User: The target is a copper-binding protein from Pseudomonadota.

Target sequence: MKKMIVLIAALTLSAPLYAQPAAPAAAAASVMSDGVVRKIDTSTNKITLKHGPIANLDMPGMTMVFRVVSPTLLNNVKVGDTVKFRVEKINGAMTVMDIQPVK

Starting nanobody: EVQLVESGGGLVQPGRSLTLSCAASGFTSSIYADGWYRQAPGKQRELVAAIAGGYTNYIDSVRGRFTISRDNAKNSIYLQMNSLRPEDTALYYCAREVYSPRTLDDEEYWGQGTQVTVSS

Computed backbone of the complex, before any changes:
């Protein structure tokens, strides 16, 4: 009986406790789209953007109305701003998750 | 010369329906974002509905009542308006955007508008 063989096997088995990250969420969350602010409606928490293609939705450029995930996002921008923004579909509604002026 | 011409407006009673049409001519591209806008007296023009690339979008006050569609073979954009209300009274414009991805600027083309009046 070789107790040393068990110790060698234990050395080979201890490696699996490493972080095996499957962190694709960070890559998906990095998609930003371009747009121009056409209208801000603080009473309904909505924003109208004339936007370029939205890659994560395979959406062509158009002018449309979005919900915002938080009303405070509307404080970051004004009508006429060129922006970068991120959109997700939440409960069937196109929702701005982040928006920042760039010019 | 490019042109957008609206038709189909009129005076109707509340609860009735109208179909607006927009005839497009002279455009050389086949890729457009099209929309219907409206302007009530004393108000700013507002988006009503938009269509591009299989996507449609509506403002909340018309969602479920209005339908935008496009027939590329006829170069026409439509707005089916059902369950009309007095607050839908406005001059309705069709608009076409030719998007430039380089500059986020595009050319916007507008029709002259067609009046919709919803009144008893």
């Amino acid at each position: 009986m070789k107790k040393m063989i068990v110790l060698i096997a234990a050395l080979t088995l201890s490696a699996p406790l490493y972080a095996q990250p499957a962190a694709p969420a960070a890559a998906a969350a990095s998609v930003m789209s371009d747009g121009v602010v056409r209208k801000i409606d603080t009473s309904t928490n909505k924003i109208t953007l004339k936007h370029g293609p939205i890659a994560n939705l395979d959406m062509p450029g158009m002018t449309m109305v979005f919900r915002v995930v938080s009303p405070t996002l509307l404080n970051n921008v004004k009508v006429g701003d060129t922006v970068k923004f991120r959109v997700e579909k939440i409960n069937g509604a196109m929702t701005v998750m982040d928006i920042q002026p760039v010019k | 010369e490019v042109q957008l011409v609206e038709s189909g407006g009129g005076l109707v009673q509340p609860g009735r329906s109208l179909t607006l049409s927009c005839a497009a001519s002279g455009f050389t591209s086949s890729i457009y974002a099209d929309g219907w806008y409206r302007q009530a007296p004393g108000k700013q023009r507002e988006l009503v509905a938009a269509i591009a690339g299989g996507y449609t979008n509506y403002i909340d006050s018309v969602r479920g009542r209005f339908t935008i569609s496009r027939d590329n073979a006829k170069n026409s954009i439509y707005l089916q308006m059902n369950s009309l209300r007095p607050e839908d009274t406005a001059l309705y414009y069709c608009a076409r955007e030719v998007y430039s991805p380089r500059t986020l600027d595009d050319e916007e083309y507008w029709g002259q508008g067609t009046q919709v009046t919803v009144s008893s």

Expert: All structures and binding changes here are computed rather than measured, and reflect how a prediction model rates each variant's interface.

User: Numbering sequentially along each chain, what does p.Gly53Phe do in the nanobody?

Expert: It is predicted to be very harmful. Gly53, in CDR2, only grazes target Pro60, and with phenylalanine there the complex cannot be modelled confidently. The loop may lack room for a ring, or may need glycine's backbone freedom.

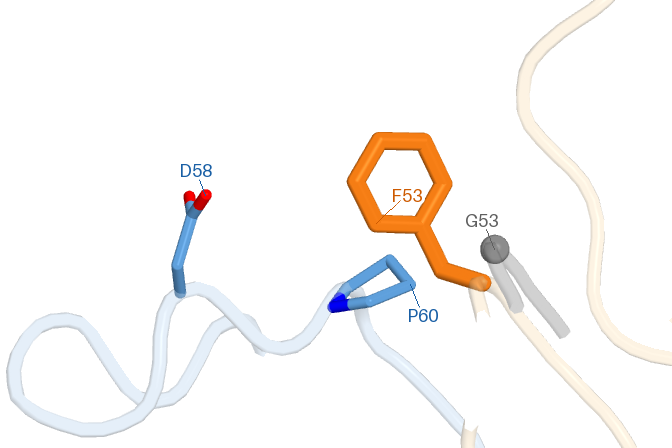
Binder p.Gly53Phe near target Asp58 and Pro60, with the old residue gray, the new one orange and target residues blue. Dashes in these pictures mark polar contacts in a single prediction; the description keeps to bonds found in a majority of the models.

User: What about p.Tyr55Ala/p.Leu104Phe?

Expert: This variant ranks far lower than the starting design, which remains the template. In CDR2, Tyr55 hydrogen-bonds to the backbone of target Leu57 and lies against target Met59, Pro60 and Met94, while Leu104 in CDR3 has no stable contact. The variant has no reliable placement. Losing the tyrosine is the likelier cause, though the two mutations are not separated.

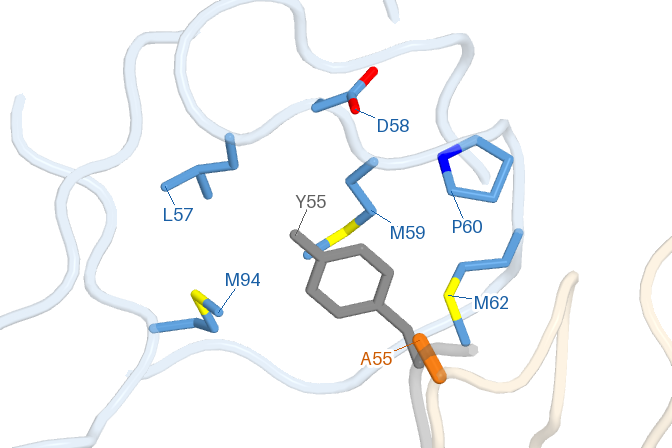
Binder p.Tyr55Ala, overlaid on the template's pose, with target Leu57, Met59, Pro60 and Met94.

User: How does p.Asn57Tyr fare?

Expert: Predicted affinity is lower. Asn57 in CDR2 rests on target Met64 and hydrogen-bonds to the backbone of target Val65. With tyrosine the binding mode is uncertain, perhaps because the long ring cannot place a polar group where the short amide does.

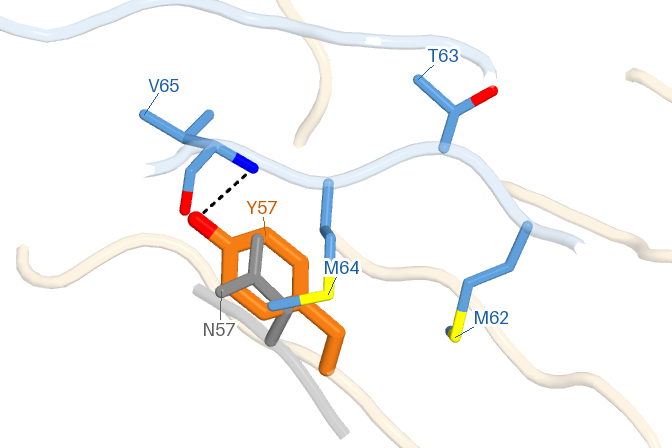
Binder p.Asn57Tyr beside target Met64 and Val65.

User: And p.Ala33Thr/p.Tyr55Leu?

Expert: The pair is computed to be strongly unfavorable. Ala33 in CDR1 sits against target Met62, where a branched threonine could be crowded. Leucine at binder position 55 stays hydrophobic but cannot make tyrosine's hydrogen bond. No dependable structure emerges, so either mutation could be responsible.

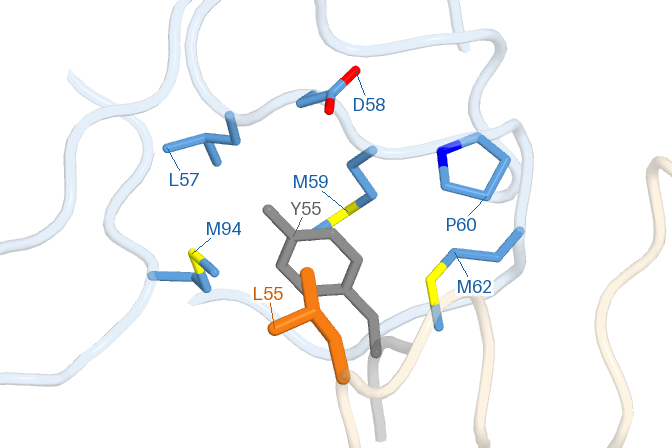
Binder p.Tyr55Leu among target Leu57, Met59, Pro60 and Met94.

User: What happens with p.Tyr55Leu/p.Asp106Glu?

Expert: Predicted affinity is much lower. Asp106 in CDR3 leans on target Lys50, and glutamate keeps its charge while adding length, but the new contacts cannot be assigned reliably. Since this variant and the previous one share p.Tyr55Leu, hydrophobicity alone may be insufficient at that position.

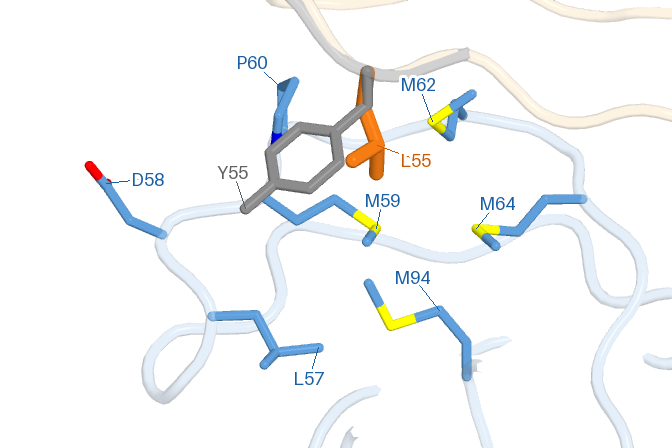
Binder p.Tyr55Leu, superposed on the template's pose, with target Met59, Pro60, Met62 and Met94.

User: How about p.Glu97Trp/p.Tyr99Leu in CDR3?

Expert: It ranks far lower. Binder Glu97 hydrogen-bonds to target Thr63, whereas binder Tyr99 has no consistent partner. The variant finds no convincing orientation on the target. Replacing a hydrogen-bonding carboxylate with a bulky indole is a plausible cause, though the leucine may contribute.

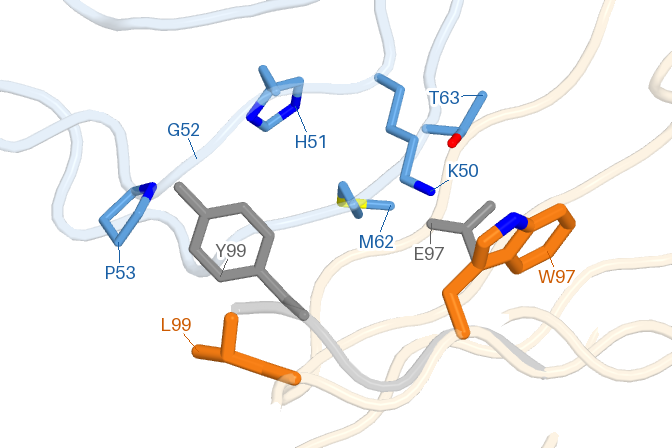
Binder p.Glu97Trp/p.Tyr99Leu, overlaid on the template's pose, with target Lys50, Met62 and Thr63.

User: What does p.Pro101Gly/p.Leu104Tyr do?

Expert: It is predicted to be helpful and becomes the template. Neither original CDR3 residue holds a lasting contact, nor does the new Gly101, but Tyr104 settles against target Val36 and Thr82. Binder Glu97 also gains a salt bridge to target Lys50. Glycine may loosen the loop so that the ring can reach this surface, although neither mutation is assessed alone.

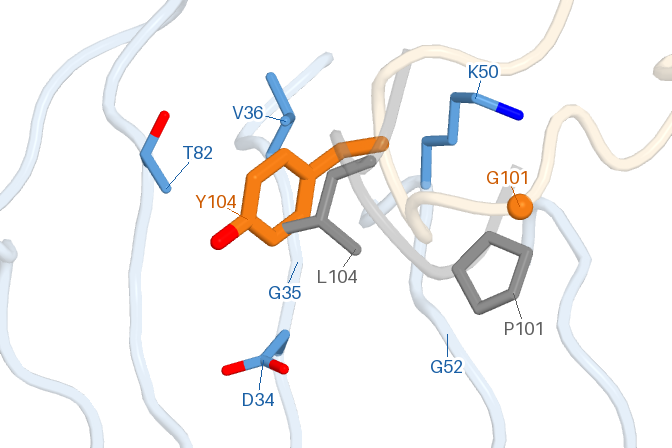
Binder p.Pro101Gly/p.Leu104Tyr with target Val36, Lys50 and Thr82.

User: On that template, what is the effect of p.Ile51Phe?

Expert: It is computed to be highly unfavorable. Both side chains at this CDR2 position only skim target Met62, and the losses appear elsewhere. Binder Leu47 leaves target Met64, and target Lys50 loses its salt bridge with binder Glu97 and its packing with binder Asp106. The larger ring may shift how the nanobody sits.

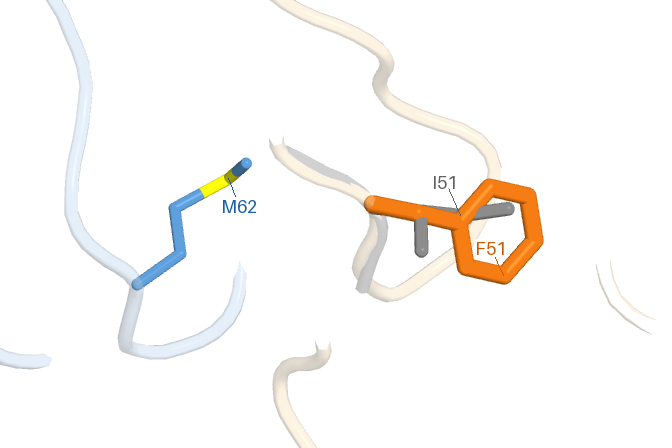
Binder p.Ile51Phe next to target Met62.

User: And p.Tyr55Ile/p.Thr103Tyr?

Expert: This ranks far below the template. Binder Ile55 retains only the template's contact with target Met62, giving up target Leu57, Met59, Pro60 and Met94. In CDR3, Tyr103 keeps threonine's contacts with target His51 and Gly52 and adds target Asp34, Gly35 and Val36, including a hydrogen bond to the Gly35 backbone. Those additions apparently cannot offset the losses in CDR2.

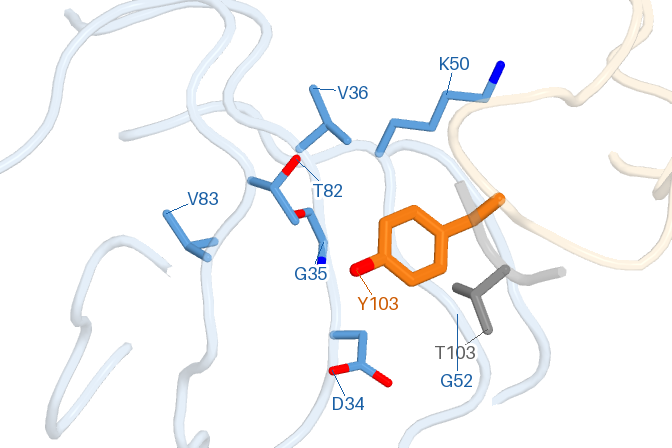
Binder p.Thr103Tyr with target Asp34, Gly35, Val36 and Gly52.

User: Where does p.Tyr55Lys/p.Tyr104Ser stand?

Expert: Its predicted affinity is far lower. Binder Lys55 forms a salt bridge with target Asp58 and still lies along Met59 and Pro60, but loses tyrosine's other contacts. Binder Ser104 hardly reaches target Val36 and Thr82. Despite some new packing elsewhere, binder Glu46 loses its salt bridge to target Lys39, and binder Asn57 its bond to target Val65. A new charge pair seems a poor exchange for two aromatic rings.

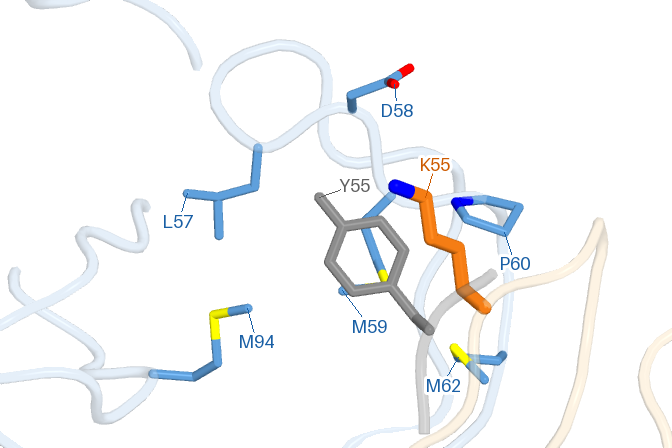
Binder p.Tyr55Lys with target Asp58, Met59 and Pro60.

User: What about p.Asn57Leu?

Expert: The mutation is predicted to be very harmful. Leucine is close to asparagine in size, but its side chain cannot hydrogen-bond to the backbone of target Val65, and the modelled complex becomes unreliable. This suggests that the amide matters beyond filling space beside target Met64.

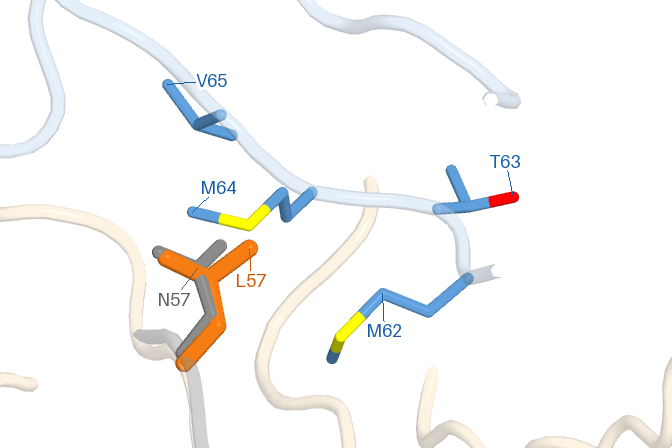
Binder p.Asn57Leu, placed on the template's pose, with target Met64 and Val65.

User: How does p.Ile59Val/p.Glu108Arg compare?

Expert: It ranks lower. At position 59 in CDR2, either residue just brushes target Val65. In CDR3, Glu108 forms a salt bridge with target Arg38, and arginine replaces that attraction with neighboring positive charges, a likely penalty. Binder Glu97 gains a bond to the target Thr63 backbone, while binder Tyr55 and Asp106 lose packing with target Met62 and Lys50, respectively.

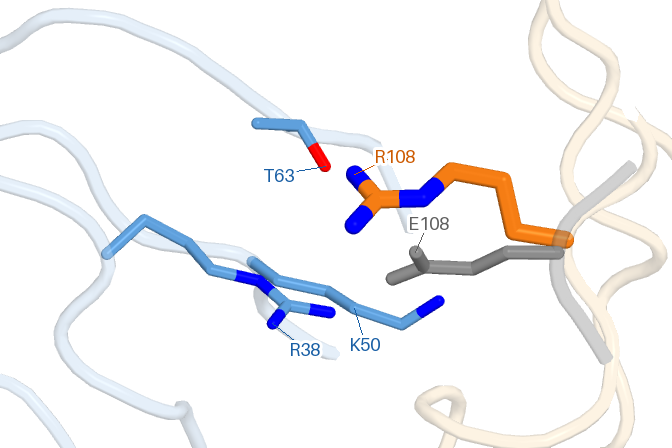
Binder p.Glu108Arg with target Arg38, Lys50 and Thr63.

User: What does p.Tyr104Trp do?

Expert: It is predicted to be harmless, ranking about level with the template, which keeps Tyr104. Tryptophan maintains the contacts with target Val36 and Thr82 and extends over Asp34 and Gly35. This patch appears to accept either ring, with no clear reward for extra coverage.

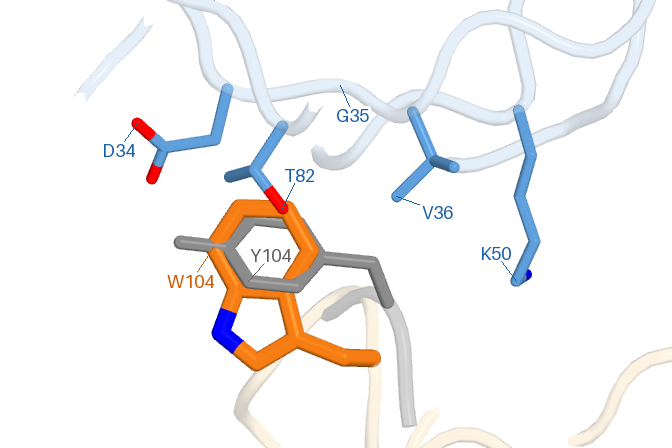
Binder p.Tyr104Trp with target Asp34, Gly35, Val36 and Thr82.

User: And p.Ala52Phe/p.Asp106Tyr?

Expert: Together they are computed to be very unfavorable. Ala52 in CDR2 fits against target Met62, and binder Asp106 has both packing and a salt bridge with target Lys50 in this template. The variant cannot be positioned with confidence. Either ring could crowd a site that suits a small residue.

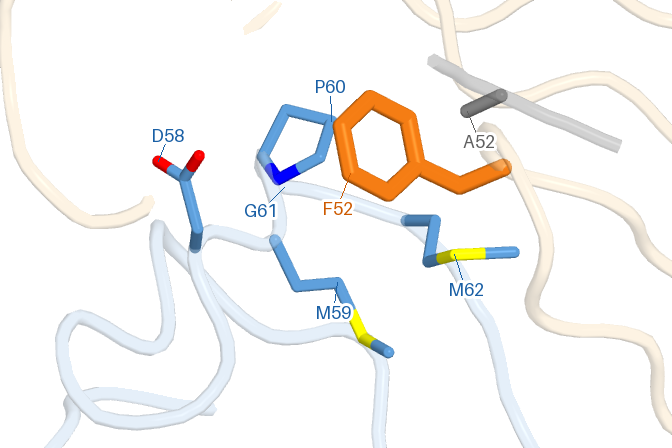
Binder p.Ala52Phe near target Pro60, Gly61 and Met62.

User: What is the result for p.Asn57Leu/p.Tyr104Val?

Expert: Predicted affinity is much lower. The binder gives up the amide that bonds to target Val65 and the ring that covers target Val36 and Thr82, leaving no trustworthy binding mode. Because p.Asn57Leu alone ranks far lower, this says little about valine.

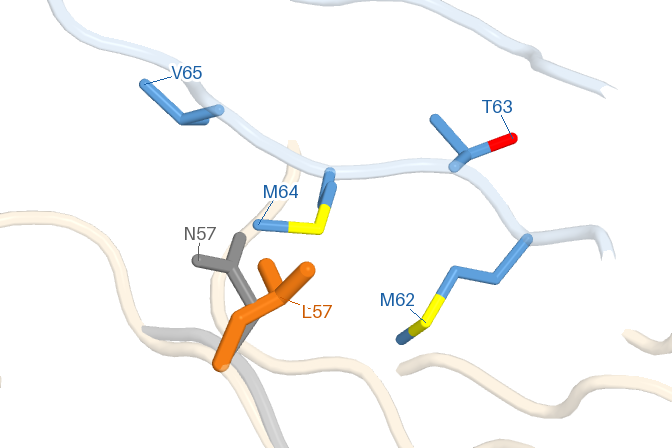
Binder p.Asn57Leu, overlaid on the template's pose, with target Met62 through Val65.

User: How about p.Tyr55Asn/p.Asn57Tyr?

Expert: The swap ranks far lower. In the template, the ring lies on target Met59 and Pro60 while the amide meets the backbone of target Val65. With their places exchanged, the predicted arrangement is uncertain. Both residues can hydrogen-bond, so each site probably also needs a particular size and reach.

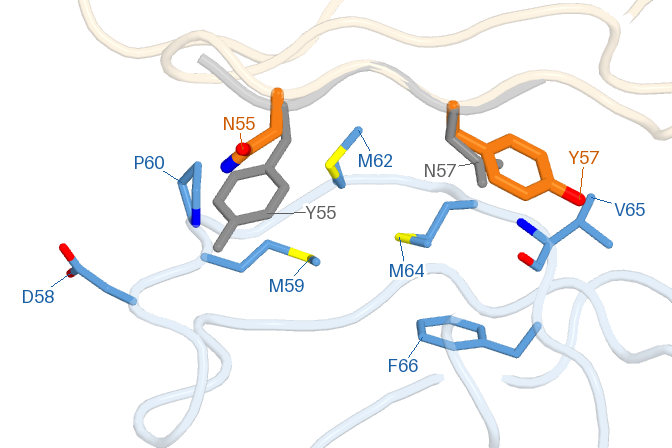
Binder p.Tyr55Asn/p.Asn57Tyr, superposed on the template's pose, with target Met59, Pro60, Met64 and Val65.

User: What happens with p.Asp106Ser?

Expert: Predicted affinity is much higher, and this variant becomes the template. Serine replaces aspartate's salt bridge and packing at target Lys50 with a hydrogen bond. Binder Tyr99 now rests on target Gly61 and bonds to the target Met62 backbone. Binder Glu97 trades its Lys50 salt bridge for a bond to the target Thr63 backbone, and binder Tyr55 loses contact with Met62. The smaller, neutral residue may let CDR3 settle against the target's main chain, outweighing the lost charge pairs.

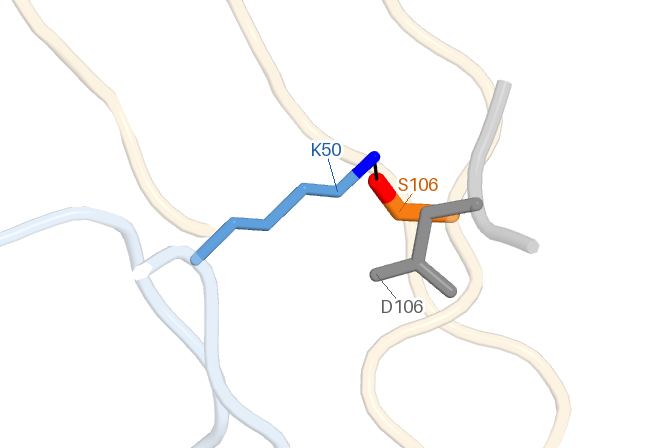
Binder p.Asp106Ser beside target Lys50.

User: From there, what does p.Tyr55His/p.Tyr58Val do?

Expert: It is predicted to be strongly harmful. Binder His55 bonds to the backbone of target Asp58 instead of Leu57 and touches Asp58 and Met59, leaving Pro60 and Met94. Position 58 in CDR2 has no persistent contact either way. The binder gains packing on target Val65 and a salt bridge to target Arg67, but loses the Val65 backbone bond and the salt bridge to target Lys39. The interface seems to shift, possibly because histidine is too short to stand in for tyrosine.

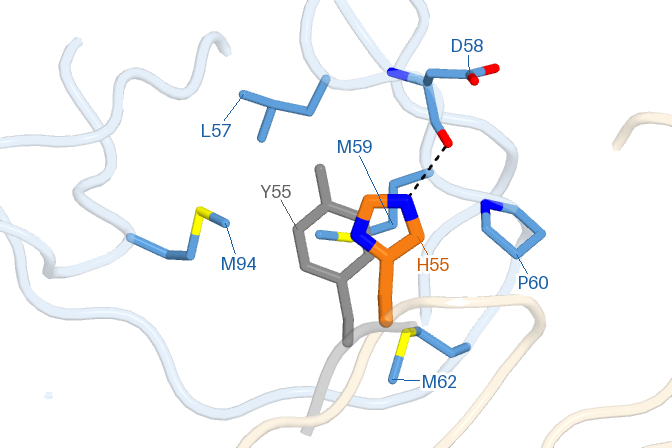
Binder p.Tyr55His with target Leu57, Asp58, Met59 and Pro60.

User: And p.Ala50Lys?

Expert: It ranks far below the template. Ala50 in CDR2 makes only glancing contact with target Met62 and Thr63, and the lysine variant has no well-defined binding mode. A long, charged side chain probably finds neither room nor a compensating charge there.

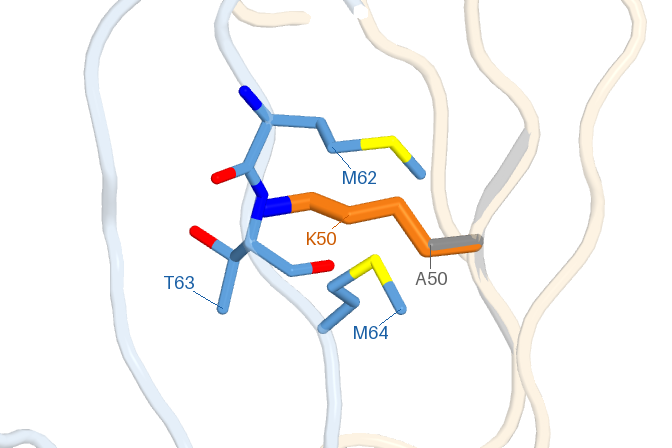
Binder p.Ala50Lys, overlaid on the template's pose, with target Met62, Thr63 and Met64.

User: Which design ranks highest overall?

Expert: The one carrying p.Pro101Gly/p.Leu104Tyr/p.Asp106Ser. It ranks far higher than the start, and its interface is predicted with confidence.

Its sequence is: EVQLVESGGGLVQPGRSLTLSCAASGFTSSIYADGWYRQAPGKQRELVAAIAGGYTNYIDSVRGRFTISRDNAKNSIYLQMNSLRPEDTALYYCAREVYSGRTYDSEEYWGQGTQVTVSS

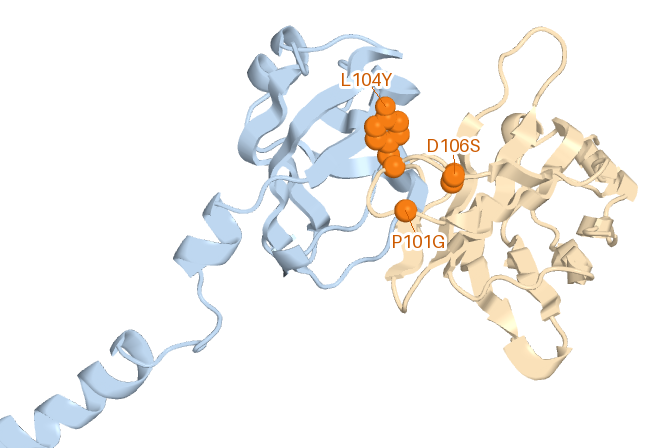
The final complex, with the target pale blue, the binder pale orange and the side chains that differ from the start as orange spheres.

User: What does this target want from a binder?

Expert: The predictions favor close packing and backbone hydrogen bonds along the target's methionine-rich stretch from Leu57 to Val65. On the binder, that means tyrosine at 55 for its ring and hydroxyl, asparagine at 57 for its short amide, and small residues at 50 and 53, and probably at 33 and 52. Framework Leu47 adds packing against target Thr63 and Met64.

In CDR3, they favor Glu97 and Tyr99 bonding to that same stretch, tyrosine or tryptophan at 104 over target Val36 and Thr82, accompanied by Gly101, and serine over aspartate at 106. Acidic binder residues complement the target's positive charges: Glu108 meets Arg38 and Lys50, Glu46 meets Lys39, and Asp60 meets Lys46.

The predictions argue against replacing binder Tyr55 or Asn57, adding bulk at binder positions 50 to 53, or putting a positive charge beside target Arg38. Extra contacts elsewhere do not rescue the variants that give up the tyrosine at 55.